Mutating a minibinder against a RelE/ParE family toxin

The starting design was a 63-residue helical minibinder that found no well-defined position on its target, a type II toxin-antitoxin system RelE/ParE family toxin from unclassified Euryarchaeota. All structures and binding effects here were computed, and none was tested experimentally.

Target sequence: MAKPKLLGIDYAAEAAPVLEEWRRSAREGDGKEKRLAKAKLKSLATFETRAWTNPLTAGDPVAKDRWPGILVRDYGDDIPNLFRFELAERWRGYYSLVGEPGGARVWILYLWDHRMYSKQSGYSKK

Starting binder sequence: MKLSRMSKEELIKLAKEELSPEQYENFLKAISAYGSLSIASMAIIYNHVKRGYKFSPEDYIKR

Computed backbone of the complex, before any changes:
């Protein structure tokens, strides 16, 4: 499949507050909190650069039988596919690549720390 | 109900009926900011707004 023209990268309801928390911590946090937030933001920017280059290879595809249960509950069949990517500080992200008029869009659905990722990945088997 | 199986007009009508006035305004603002969206993207935005999150596309469209 030829790589699609990416029209945008957007953050869904469960991911957007996490990103805003990182941005606030990077601006207003104390030394360690600020440094960790900046590392996560830098790793996210690196991911976004990869996604703008080729959203099909920026993350790893997730087989449908391994989709997190909360995602299946929340989005059902309204998500055509799912990809996972790694970030700094053992964080993981999930996105769906959605076809759009004129190209495609990356929807980042979740940004999970290590604890949440381990918990939700164990719950995703159906 | 599968939102992505609706027409765009049906989803907008559902949004007007199911969302609060403030949520409905946010939904319309969000989908208009993109110009043209698939029904799947509109469904994601609808679910975002319905769960009480304020969608701010200007923070995420810069790319």

Each design added binder mutations to the working design, meaning the best one up to that point.

Leu3Phe/His48Asp changed a loop residue and a helix 3 residue, neither with reliable contacts. The variant was predicted to bind far better and became the working design. The binder now settled into place, with Phe3 against target Asp78 and Asp48 hydrogen-bonded to target Tyr75 and the Ala13 backbone. These contacts may have anchored it, though neither mutation was tried alone.

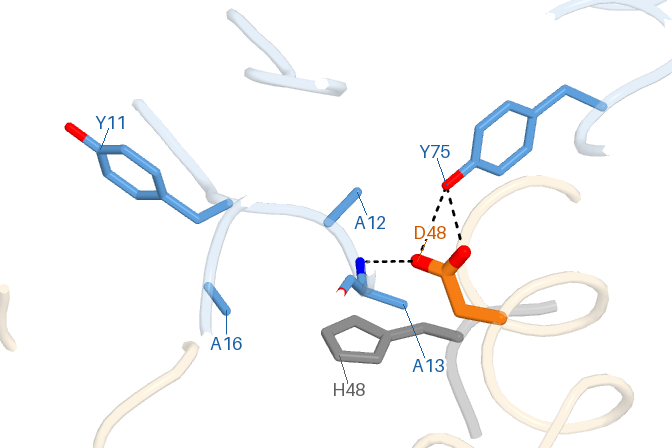
His48Asp near target Ala13 and Tyr75, with the old side chain gray, the new one orange and target residues blue. The close-ups each come from a single predicted structure, whose polar contacts are dashed; the description keeps to bonds found in a majority of the models.

Ser41Met/Ile45Trp replaced helix 3 residues lying against target Trp107, with the serine also hydrogen-bonded to target Glu100 and Trp107. In the model it looked like a far worse binder than the working design. No dependable placement remained, perhaps because the larger side chains did not fit beside the target's indole ring.

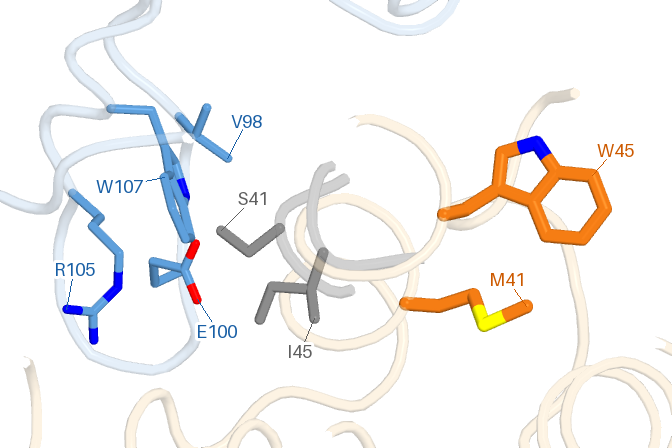
Ser41Met/Ile45Trp laid onto the earlier design's pose, near target Glu100 and Trp107.

Tyr34Trp/Leu37Arg changed a helix 2 tyrosine hydrogen-bonded to target Asp10 and a loop leucine grazing target Glu100, Pro101 and Arg105. Predicted binding went sharply downward. The binder shifted, with Trp34 meeting target Trp107 and Arg37 meeting target Pro101. Binder Ser38 and Arg51 lost hydrogen bonds, so the disruption probably spread beyond the mutated sites.

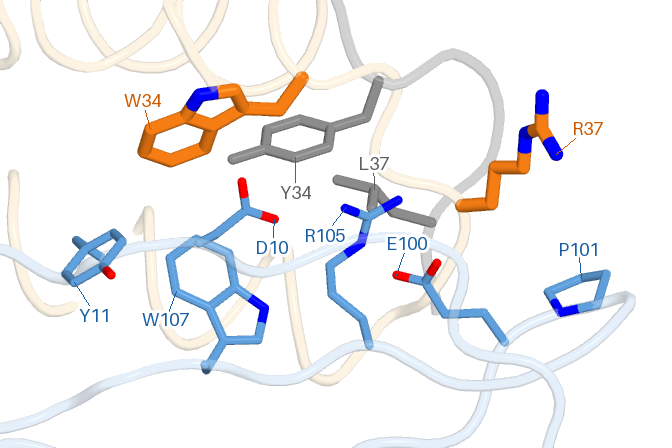
Tyr34Trp/Leu37Arg near target Asp10, Pro101, Arg105 and Trp107.

Ser38Asp/Asp48Asn altered a loop serine hydrogen-bonded to target Gly99 and Glu100, and the aspartate bonded to target Ala13 and Tyr75. The pair greatly weakened predicted binding. The binder again lacked a clear position. Target Glu100 may have repelled Asp38, and neutral Asn48 may have been a poorer hydrogen-bond acceptor.

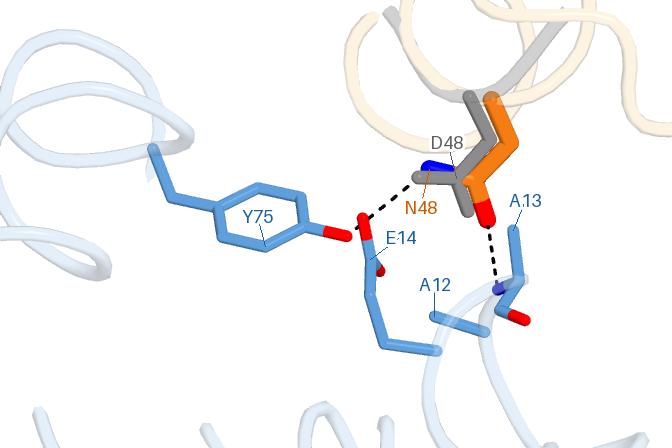
Asp48Asn near target Ala13 and Tyr75.

Phe3Leu/Ser4Thr changed loop residues whose backbones hydrogen-bonded to target Asp78. The variant behaved as an improved binder in the model and was carried forward. Both backbone bonds persisted, and Thr4 added packing and a side-chain hydrogen bond to that aspartate, a plausible source of the gain. The return to leucine showed that Phe3 was not needed here.

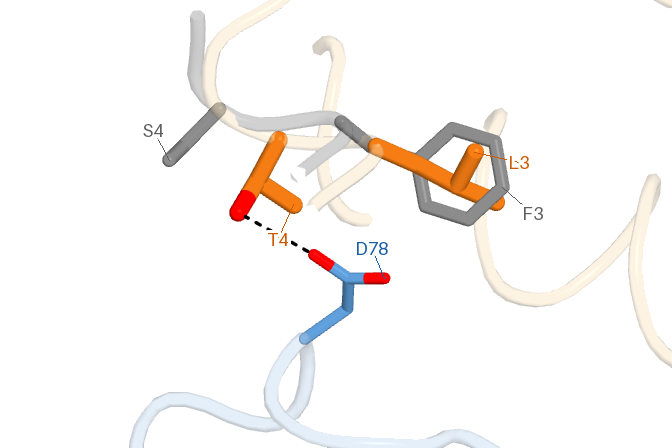
Phe3Leu/Ser4Thr beside target Asp78.

Lys29Glu/Ser32Glu/Ala40Val/Asn47His changed two helix 2 residues without lasting contacts, plus a helix 3 alanine grazing target Val98 and an asparagine against target Tyr75. Predicted binding was improved, and all four mutations entered the working design. Val40 nestled against target Pro80 and Val98, while His47 hydrogen-bonded to target Asp78 and the Tyr75 backbone. Those bonds may have helped, but no mutation's share was isolated.

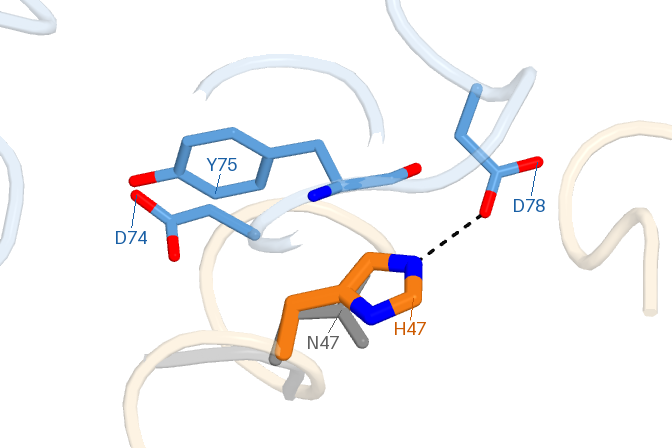
Asn47His near target Asp74, Tyr75 and Asp78.

Leu3Tyr/Thr4Ile/Leu37Phe/Val40Ala altered the loop residues holding target Asp78, the leucine near target Pro101 and the valine against target Pro80 and Val98. This variant was predicted to bind far worse. Tyr3 kept its position's contacts and Phe37 met target Pro101, but Ile4 had no hydroxyl to offer target Asp78 and Ala40 no longer reached target Pro80. The missing bond may have contributed, as may binder Arg51 approaching the similarly charged target Arg73.

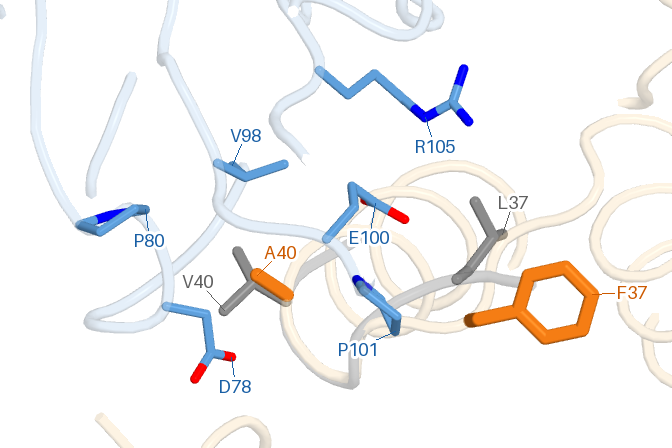
Leu37Phe/Val40Ala near target Pro80, Val98 and Pro101.

Ala43His/Asp48Tyr replaced a helix 3 alanine against target Asp78 and the aspartate bonded to target Ala13 and Tyr75. It looked like a far poorer binder in the model. His43 made only glancing contact, and Tyr48 lay across target Ala12, Ala13 and Ala16 without the aspartate's hydrogen bonds. Ring packing apparently could not replace the polar contacts.

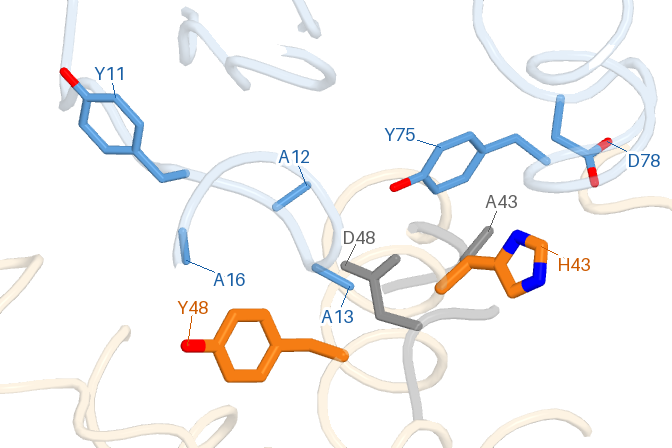
Ala43His/Asp48Tyr near target Ala13, Ala16, Tyr75 and Asp78.

Arg51Phe/Asp59Ser changed a helix 3 arginine salt-bridged to target Glu14 and Asp74, and a loop aspartate skimming target Asp10 and Ala16. Predicted binding moved downward. Phe51 only brushed target Glu14, and Ser59 had no lasting contact. The acidic patch probably missed its positive partner.

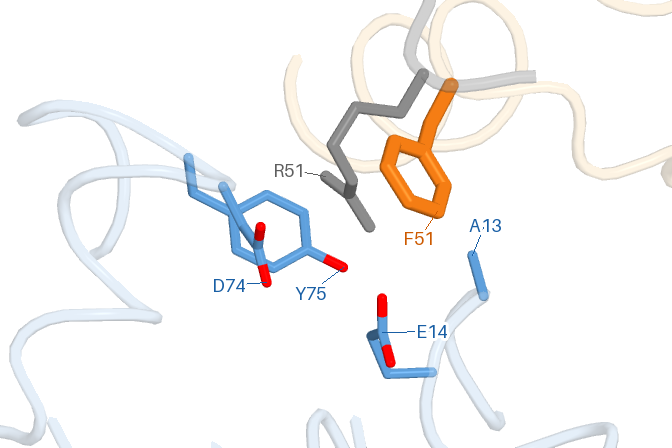
Arg51Phe near target Glu14 and Asp74.

Ser41Asn/Arg51Met/Tyr53Gln/Asp59Glu changed that same arginine and aspartate, the serine bonded to target Glu100 and Trp107, and a loop tyrosine against target Ala13 and Pro17. Together they greatly weakened computed binding. Asn41 kept the serine's hydrogen bonds, but nearby binder Ser38 lost its side-chain bond to target Glu100. Met51 formed no salt bridges and Gln53 left target Pro17, so several losses probably added up.

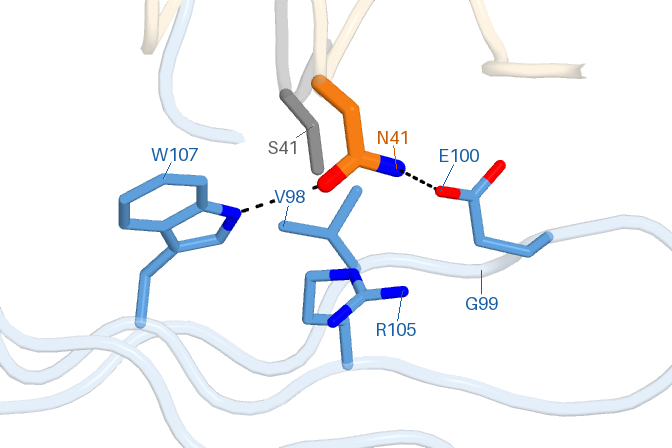
Ser41Asn near target Val98, Glu100 and Trp107.

Lys2Asn/Arg51Tyr replaced a loop lysine lightly touching target Asp77 and Asp78, along with the salt-bridging arginine. It behaved as a compromised binder in the model. Asn2 stayed peripheral, while Tyr51 rested on target Asp74 and bonded to the target Arg73 backbone, apparently too little to replace charge pairing.

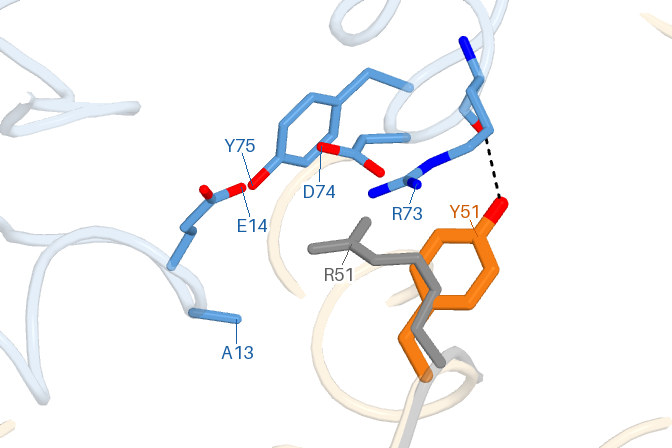
Arg51Tyr near target Glu14, Arg73 and Asp74.

Ser7Thr/Val40Leu changed a loop serine with no regular contact and the valine against target Pro80 and Val98. Predicted binding was about preserved, and the working design stayed unchanged. Leu40 retained only the contact with target Val98, suggesting that reaching the proline was dispensable.

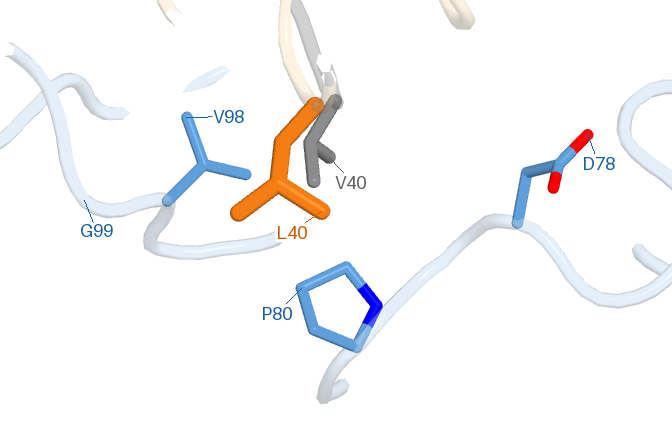
Val40Leu near target Pro80 and Val98.

Lys2His/Ser36Met/Ser38His/Arg63Glu changed the peripheral lysine, a loop serine against target Pro101, the serine bonded to target Gly99 and Glu100, and a terminal arginine without steady contact. The variant was predicted to bind worse. His2 met target Asp77 and Met36 stayed on target Pro101. His38 lay against the target without the serine's hydrogen bonds, the likeliest cost.

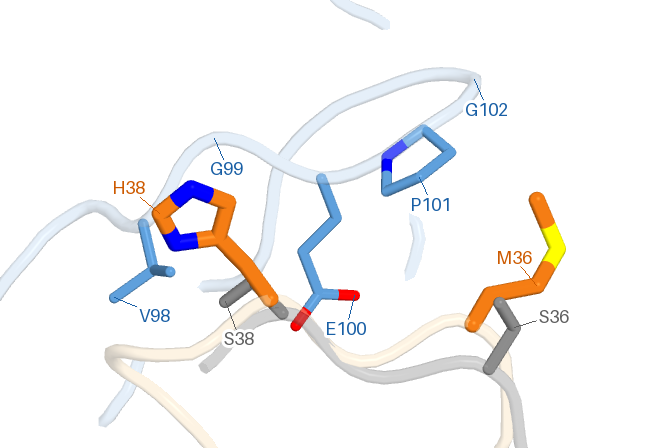
Ser36Met/Ser38His near target Gly99, Glu100 and Pro101.

Tyr34Arg/Ala43Leu/Ile45Asn/Asp48Ser altered residues resting on target Asp10, Asp78 and Trp107, plus the aspartate bonded to target Ala13 and Tyr75. The modeled variant looked like a much worse binder. Arg34 formed a salt bridge with target Asp10 but sat near the positive target Arg105. Asn45 scarcely reached target Trp107, and Ser48 made no hydrogen bonds. Binder Leu3 and Thr4 lost their backbone bonds to target Asp78, possibly crowded out by Leu43.

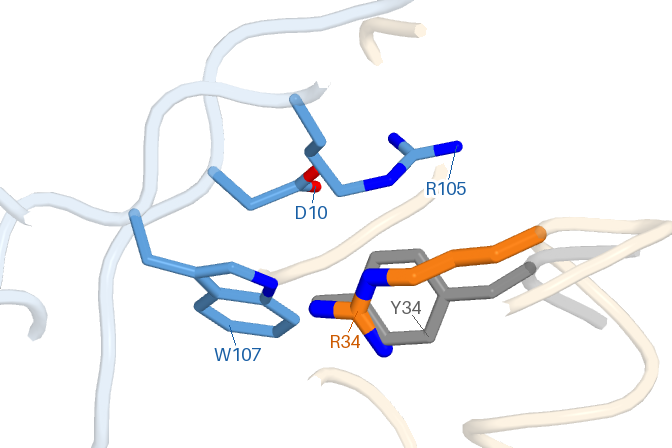
Tyr34Arg near target Asp10, Arg105 and Trp107.

Ala43Lys/Tyr53Phe changed the alanine against target Asp78 and the tyrosine against target Ala13 and Pro17. Computed binding went down. Lys43 gained a salt bridge to target Asp78 and Phe53 additionally touched target Ala16, but binder Leu3 and Thr4 lost their hydrogen bonds to that aspartate. The longer side chain may have displaced contacts worth more than the one it made.

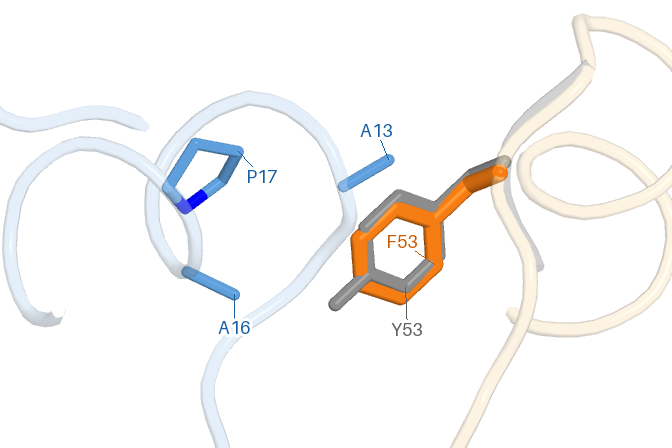
Tyr53Phe near target Ala13, Ala16 and Pro17.

Leu3Phe/Leu37Phe replaced one leucine against target Asp78 and another grazing target Glu100, Pro101 and Arg105. The pair weakened predicted binding. Both phenylalanines made backbone hydrogen bonds without their rings packing against the target, and binder Ser36 left target Pro101. The extra bulk may have fitted these loops poorly.

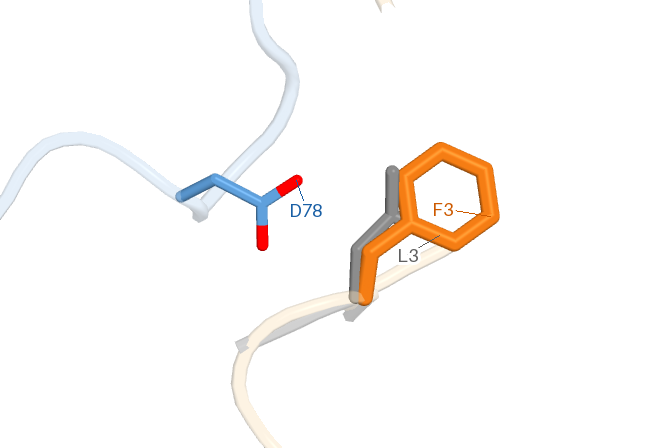
Leu3Phe beside target Asp78.

Ala30Thr/Val40Gly changed a helix 2 alanine without lasting contact and the valine against target Pro80 and Val98. In the model it behaved as roughly equivalent to the working design, and it was not kept. Gly40 hardly reached target Val98, suggesting that packing at this position mattered little.

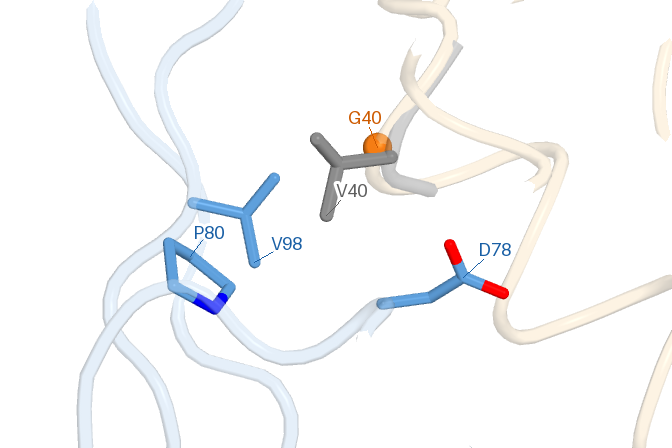
Val40Gly near target Pro80 and Val98.

The best design overall was Ser4Thr/Lys29Glu/Ser32Glu/Ala40Val/Asn47His/His48Asp. It had a confidently modeled interface and was predicted to bind far better than the start.

Final binder sequence: MKLTRMSKEELIKLAKEELSPEQYENFLEAIEAYGSLSIVSMAIIYHDVKRGYKFSPEDYIKR

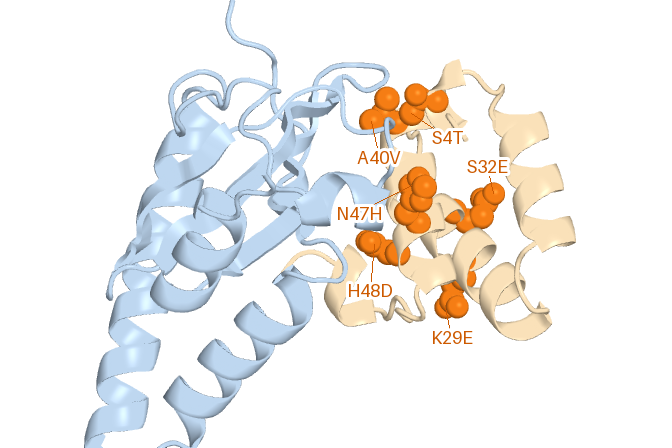
The final complex, with the target pale blue, the binder pale orange and side chains that differ from the start as orange spheres.

The predictions favored a binder whose helix 3 combined a hydrophobic center with well-placed polar groups. Binder Ile44 lay against target Tyr75, Ile79 and Trp107, with binder Ile45 and Tyr34 also covering that tryptophan. Around them, the favored residues were an aspartate at 48 for target Ala13 and Tyr75, a hydrogen-bonding histidine at 47 for target Tyr75 and Asp78, and a positive arginine at 51 for target Glu14 and Asp74. Small serines at binder positions 38 and 41 suited target Glu100, a ring at 53 covered target Ala13 and Pro17, and binder Leu3 and Thr4 held target Asp78 through their backbones and the threonine hydroxyl.

Binder position 40 tolerated side chains as different as glycine and leucine. The predictions disfavored designs that enlarged binder positions 37, 38, 41 or 43, replaced Tyr34 or Ile45, or removed the charge at 48 or 51. Because every mutation came with others, these preferences remained inferences from combinations.